# Fitting a helical minibinder to an acyl-CoA dehydrogenase

The binder covered a largely helical surface on an acyl-CoA dehydrogenase from Nocardioides, where nonpolar side chains lay among charged and polar ones. It was a 68-residue minibinder that laid two helices across this surface.

Target sequence: QEAGLLDPEYQLAMLRFREEHMLSGAARRLKRGMDQGMNPGVVFSRVQDHVIASAEAHMERLVLEAFVAKIRELPEGDLRVALSLLCDLHALSVIEADRAWFMEHGRLTTQRSKSISREINSLCRKVRPLAGDLVDSLGVPHAMLRAPALVGPVG

Starting binder sequence: SSSLAAAISLLKRLLRGNIEAMFAAAVEFDEESDDDDDDDEQEEKLIEKIRDAWEKADETVIEEARAQ

Backbone model:
Amino acid sequence: QEAGLLDPEYQLAMLRFREEHMLSGAARRLKRGMDQGMNPGVVFSRVQDHVIASAEAHMERLVLEAFVAKIRELPEGDLRVALSLLCDLHALSVIEADRAWFMEHGRLTTQRSKSISREINSLCRKVRPLAGDLVDSLGVPHAMLRAPALVGPVG
Amino acid sequence: SSSLAAAISLLKRLLRGNIEAMFAAAVEFDEESDDDDDDDEQEEKLIEKIRDAWEKADETVIEEARAQ
């Protein structure tokens, strides 16, 4: 069964795969440096980029999970639609930004990559007229921080 | 907008916390490592230690944001 680009199951699967893969790679490099008795400063410098990439993948997955959870709590209506657009834009933009990585790991075809780019453009056009309304509707972003599954949408 | 600024601030704190947690976990792991474990077992244990450290760091950042 083929998952669509706007299916949260597809989006989450992509970000979870990247996070797990990057964490494993970073952990292996940290362990290798420590096992070789390398100066801690050298290990730190050599592995820093992998550590940062792993942490970014983790954070981006958390944000997506928060979007999905919040959307599911909302009643049908304009707010739910707007947050769904932002969620899809977040997920697809993250995938597109790292497309080479996903393609190298067999998770993204050339055709699907082009489809993502087109969908991002479509989503941007839909979000633009809502930008002011989204700010007004989400004037309490700190209330959204109190729900364990929520990170406020990026406006 | 203040909503966007608050969201960006939270994300920056999460990222910093997670990066720091990974390095702290690795240092702790190296100090505690069991010479009897093989390389694959040690790697798996480090991965789990990092996951645990990330979870705790995430909780701390979120609790601090709620307190403000």

Every structure and every effect on binding described here came from computational prediction, and none was measured. Each variant was built from the best binder up to that point, called the working design, and compared with it. Target residues are labelled as such; all others belong to the binder.

## 1. A7V, N18H and F23A

In the first helix, A7 had no stable partner, N18 grazed target A55 and H58, and F23 rested against target F44 and V51. The thing to know about these replacements is that they greatly weakened predicted binding.

H18 hydrogen-bonded to target H58, but A23 kept only target F44. The binder shifted, separating L11 from target M59 and M22 from target S54. Added bulk at 18 or lost bulk at 23 may have unseated the helix.

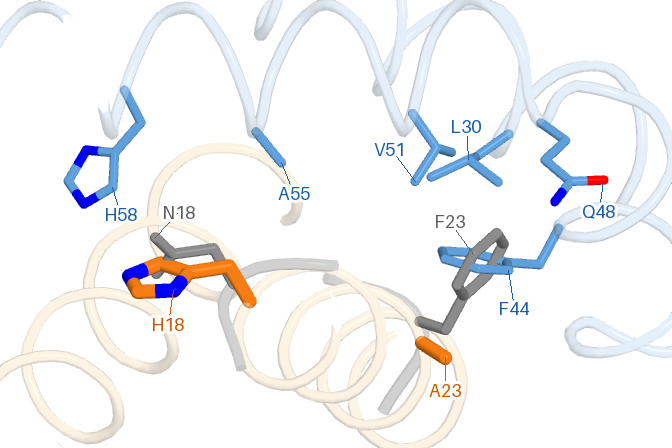
F23A and N18H near target F44, V51 and H58, with old side chains gray, new ones orange and target residues blue. Only one of the repeated predictions is pictured each time, with dashes for its possible hydrogen bonds; only those that persist from model to model count as bonds in the text.

## 2. A7Y, I19R and W54H

A7 was free of steady contacts, I19 touched target I52, and W54 in the second helix spanned target E19, L23, S54 and H58. As for these replacements, the modelled binder held the target far more loosely.

In a shifted pose, H54 retained only target H58, R19 met target V51 and I52, and Y7 brushed target V63. Losing tryptophan's broad ring and placing a charge beside nonpolar residues were both plausible costs.

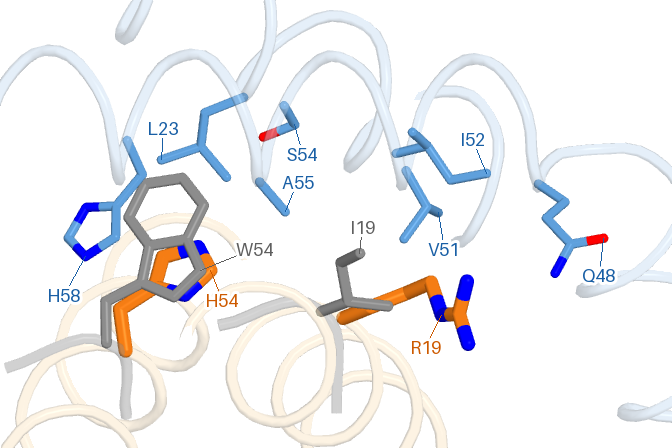
W54H and I19R with target L23, V51, I52 and H58.

## 3. S3A, I62F and R66N

S3, I62 and R66 lay toward the binder's ends, none consistently touching the target. When it was these three that changed, predicted binding held about level.

The new residues also found no partners, which probably explained the indifference, although L46 gained contact with target K31. The starting sequence remained the working design.

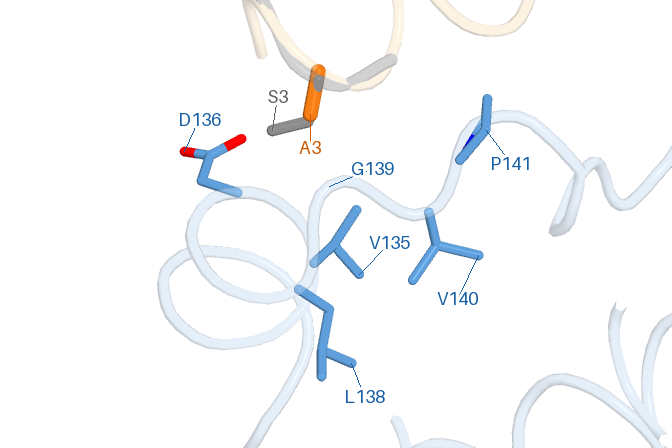
S3A near target V135, D136 and P141.

## 4. L10E, L15V and I47V

L10 skimmed target L145, L15 lay against target A55 and E56, and I47 in the second helix covered target L23, S24 and A27. The binder with these replacements underperformed the working design in the prediction.

The pose moved: E10 had no lasting contact, V15 switched to target M59, and V47 reached only target L23. Valine preserved the nonpolar character but may have been too short to fill the same spaces.

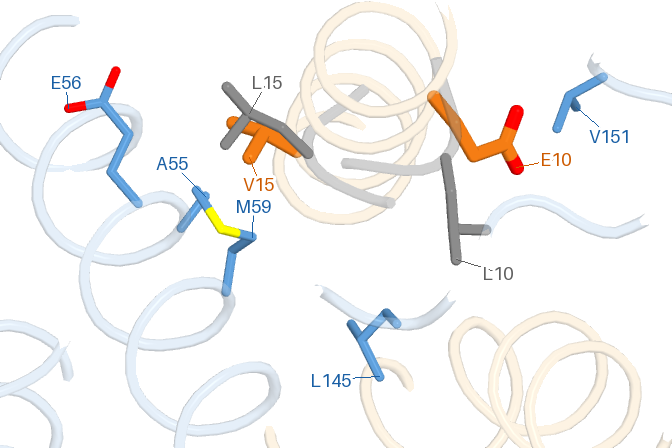
L15V and L10E with target A55, E56, M59 and L145.

## 5. F23R, S33V and E59K

F23 contacted target F44 and V51, whereas S33 in the loop and E59 in the second helix had no regular partners. Together, these replacements strengthened predicted binding, and all three entered the working design.

R23 still leaned on target F44, as arginine's long side chain can against an aromatic ring. The binder resettled, bringing I19 and M22 onto target F44 and F29 onto target M34. That added packing may have helped, but no single replacement could be credited.

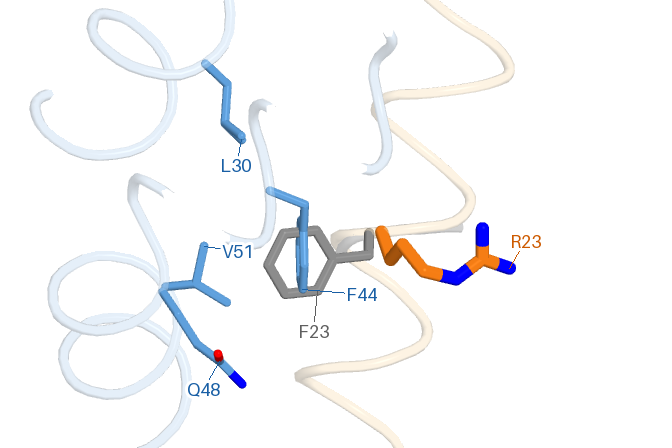
F23R among target L30, F44, Q48 and V51.

## 6. R23K, D30E and L46S

R23 touched target F44, D30 lay against target M34 and P40, and L46 in the second helix covered target A27. For this variant, computed binding was far worse.

The binder could not be placed reliably, so there were no contacts to explain the result. Even two charge-preserving replacements could not be assumed harmless, though exchanging nonpolar leucine for small, polar serine was also suspect.

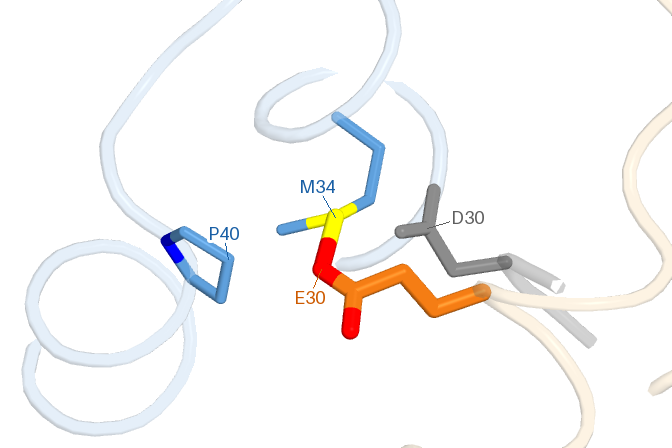
D30E with target M34 and P40.

## 7. A7L

A7, early in the first helix, made no persistent contact. The point about A7L is that it left the predicted interaction essentially unchanged.

Leucine reached target M144, but this peripheral contact apparently added little. The replacement was not carried forward.

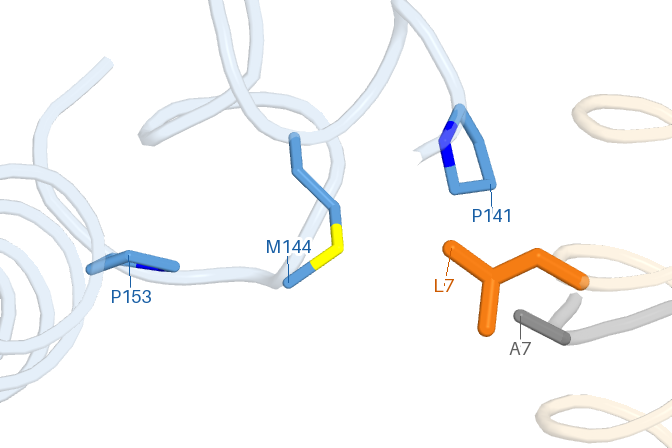
A7L beside target P141, M144 and P153.

## 8. A7L, D30Y and L46A

A7 still lacked a partner, D30 met target M34 and P40, and L46 rested on target A27. With this combination, the binder was expected to bind much more loosely.

L7 touched target P141, and Y30 kept the old packing while hydrogen-bonding to the backbone of target M34 and M38. A46, however, scarcely reached target A27. Since A7L alone was neutral, the likelier causes were tyrosine's bulk or the lost leucine packing.

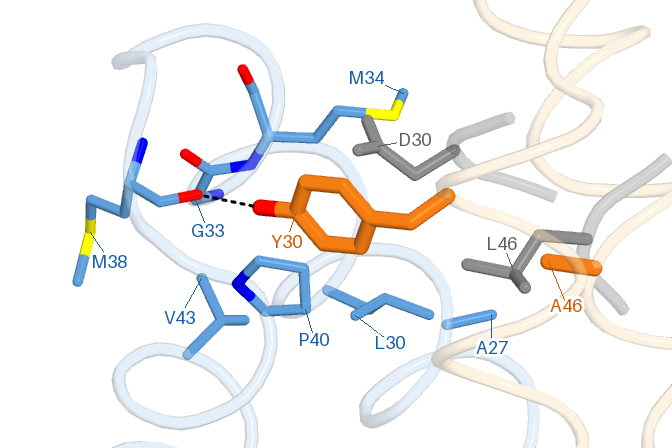
D30Y and L46A with target A27, M34, M38 and P40.

## 9. S1V, R23G and D58E

Terminal S1 had no stable contact, R23 lay on target F44, and D58 hydrogen-bonded to target H58 while touching target L62. The consequence of these replacements was poorer predicted binding.

V1 stayed free, G23 hardly met target F44, and E58 kept the hydrogen bond but lost target L62. L11 and M22 also parted from target M59 and S54, respectively. R51 gained a salt bridge to target E19 but approached the like-charged target R61. Lost packing plausibly outweighed the new attraction.

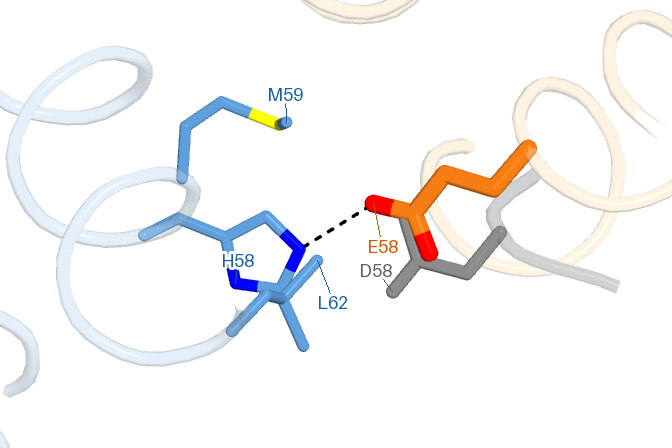
D58E beside target H58, M59 and L62.

## 10. S1L, S2Q and R51F

Neither serine engaged the target, while R51 in the second helix rested against target L23. The binder carrying these replacements fell short of the working design in predicted binding.

L1 and Q2 remained unengaged, and F51 only brushed target E19, L23 and R61. W54 gained target A55, while M22 lost target S54. A rigid ring may have suited this partly charged patch less well than flexible arginine.

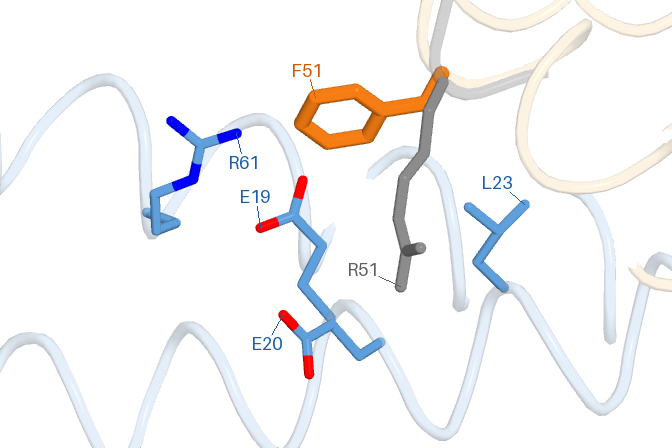
R51F among target E19, E20, L23 and R61.

## 11. N18A

N18, midway along the first helix, made only glancing contact with target A55 and H58. This single replacement strengthened modelled binding and joined the working design.

A18 settled against target A55. A methyl group probably suited that close, nonpolar spot better than an amide, which is costly to withdraw from water unless it finds hydrogen-bond partners.

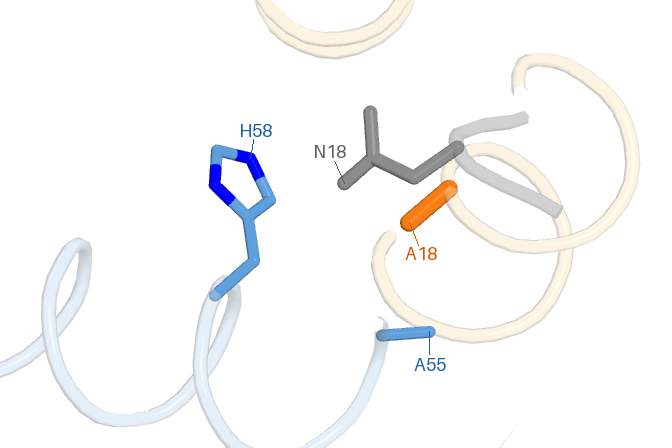
N18A with target A55 and H58.

## 12. A18M, V27M and R51Q

A18 sat against target A55, V27 grazed target P40, and R51 touched target L23. For this variant, the interface was predicted to bind far worse.

M18 reached target A55, H58 and M59, M27 pressed on target P40, and Q51 kept target L23. Despite these added contacts, M22 again lost target S54. Crowding at 18 was a reasonable inference, consistent with the histidine in variant 1, though neither larger residue was tested alone.

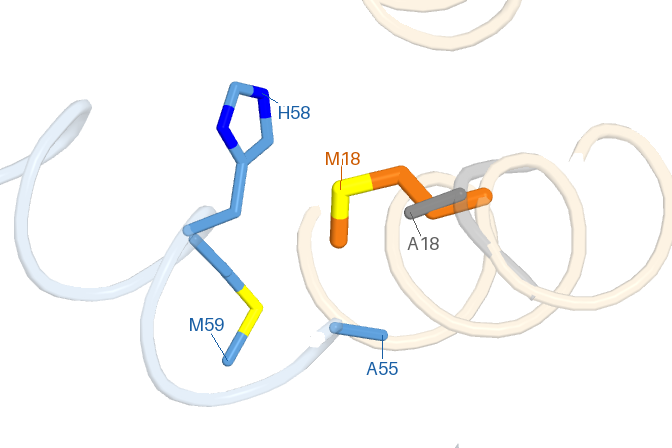
A18M beside target A55, H58 and M59.

## 13. I19S, R23G and I50V

I19 and R23 both leaned on target F44, and I50 contacted target L23. What matters about these replacements is that they sharply weakened the predicted interaction.

V50 kept its partner, but S19 and G23 only skimmed target F44, and D58 lost its packing against target H58 and L62. Uncovering the target's aromatic ring seemed the likeliest cost.

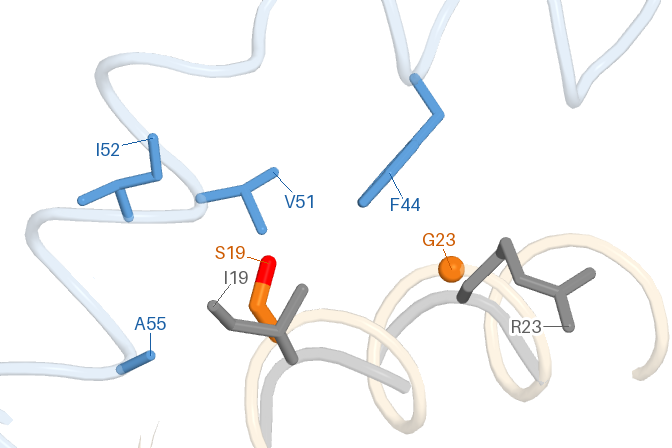
I19S and R23G with target F44, V51, I52 and A55.

## 14. E55A

E55 sat in the second helix without a consistent target partner. With E55A, the binder was predicted to bind much like the working design.

Alanine made no steady contact either, suggesting that this position mattered little despite adjoining W54. The working design kept E55.

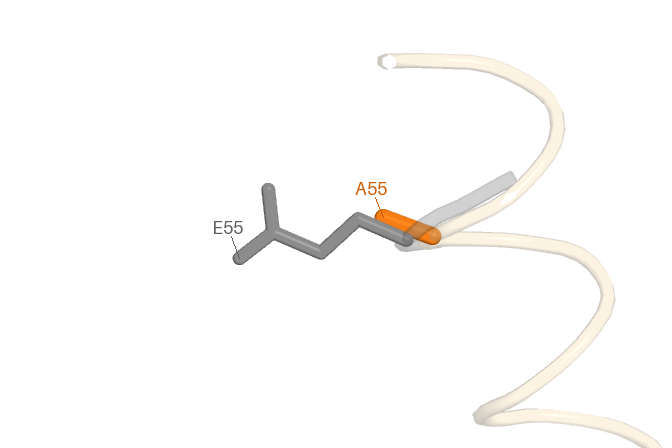
E55A, with no target residue near enough to be drawn.

## 15. M22G

M22 in the first helix nestled among target F44, V51 and S54. Here it was M22G alone under examination, and computed binding worsened greatly.

G22 kept none of those contacts. A18 also lost target A55, and I19 traded target F44 for target I52. Methionine thus appeared both to fill space and to hold its neighbours in position; glycine's flexibility may also have loosened the helix.

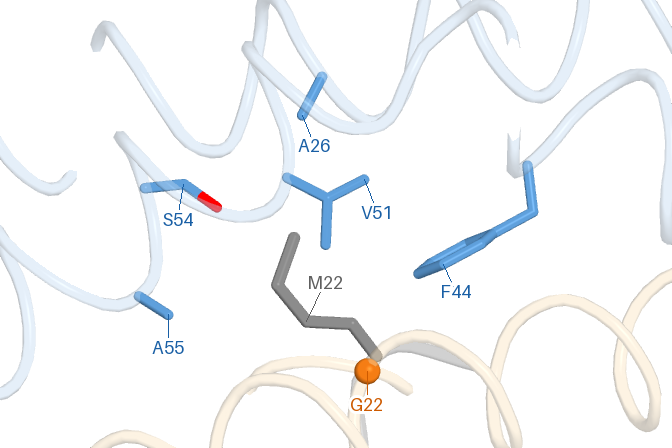
M22G among target F44, V51, S54 and A55.

## 16. S3P, A7L and K49L

S3 and K49 had no lasting contacts, while A7 now lightly touched target P141 and H142. The binder with these replacements roughly matched the working design in predicted binding.

None of the new residues engaged the target steadily, which probably explained the result, although F29 gained contact with target K31. None was retained.

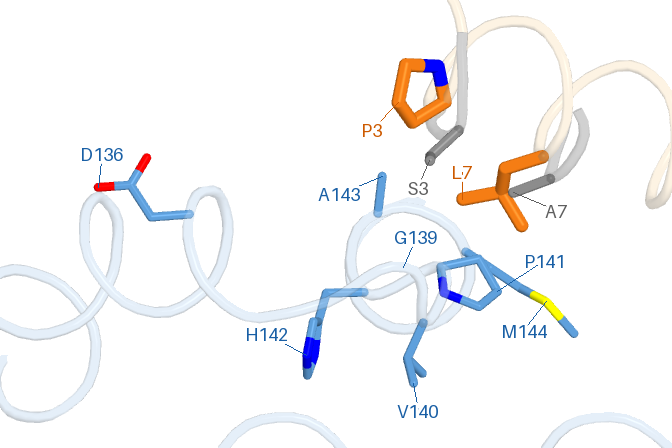
A7L and S3P near target P141, H142 and M144.

## What this target wanted from a binder

The best design was variant 11, carrying N18A, F23R, S33V and E59K. It was predicted to bind better than the starting design, with a confidently modelled interface.

Final binder sequence: SSSLAAAISLLKRLLRGAIEAMRAAAVEFDEEVDDDDDDDEQEEKLIEKIRDAWEKADKTVIEEARAQ

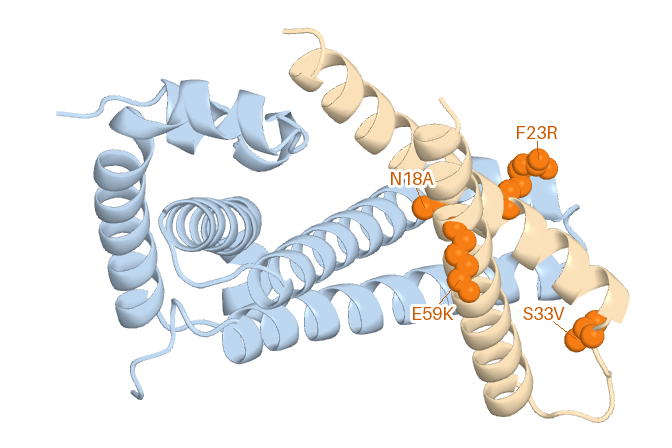
The final complex, with the target pale blue, the binder pale orange and side chains that differ from the start as orange spheres.

On the first helix, the predictions favored small alanine at 18 against target A55 and long, nonpolar methionine at 22 against target F44, V51 and S54. Both preferences rested on single replacements. Combined replacements suggested keeping leucine at 15, isoleucine at 19, a substantial side chain such as arginine at 23 over target F44, and aspartate at 30.

On the second helix, the favored designs kept nonpolar L46, I47 and I50 over target L23 and A27, flexible R51, the broad ring of W54, and D58 hydrogen-bonded to target H58. D39 and E43 formed salt bridges with target K31 and R28, respectively, though neither was varied.

The predictions argued against shrinking the main packing residues, especially M22, and more tentatively against bulk at 18 or 30. Changes confined to positions outside the main interface made little difference, and extra contacts or hydrogen bonds did not rescue variants that disturbed the existing packing.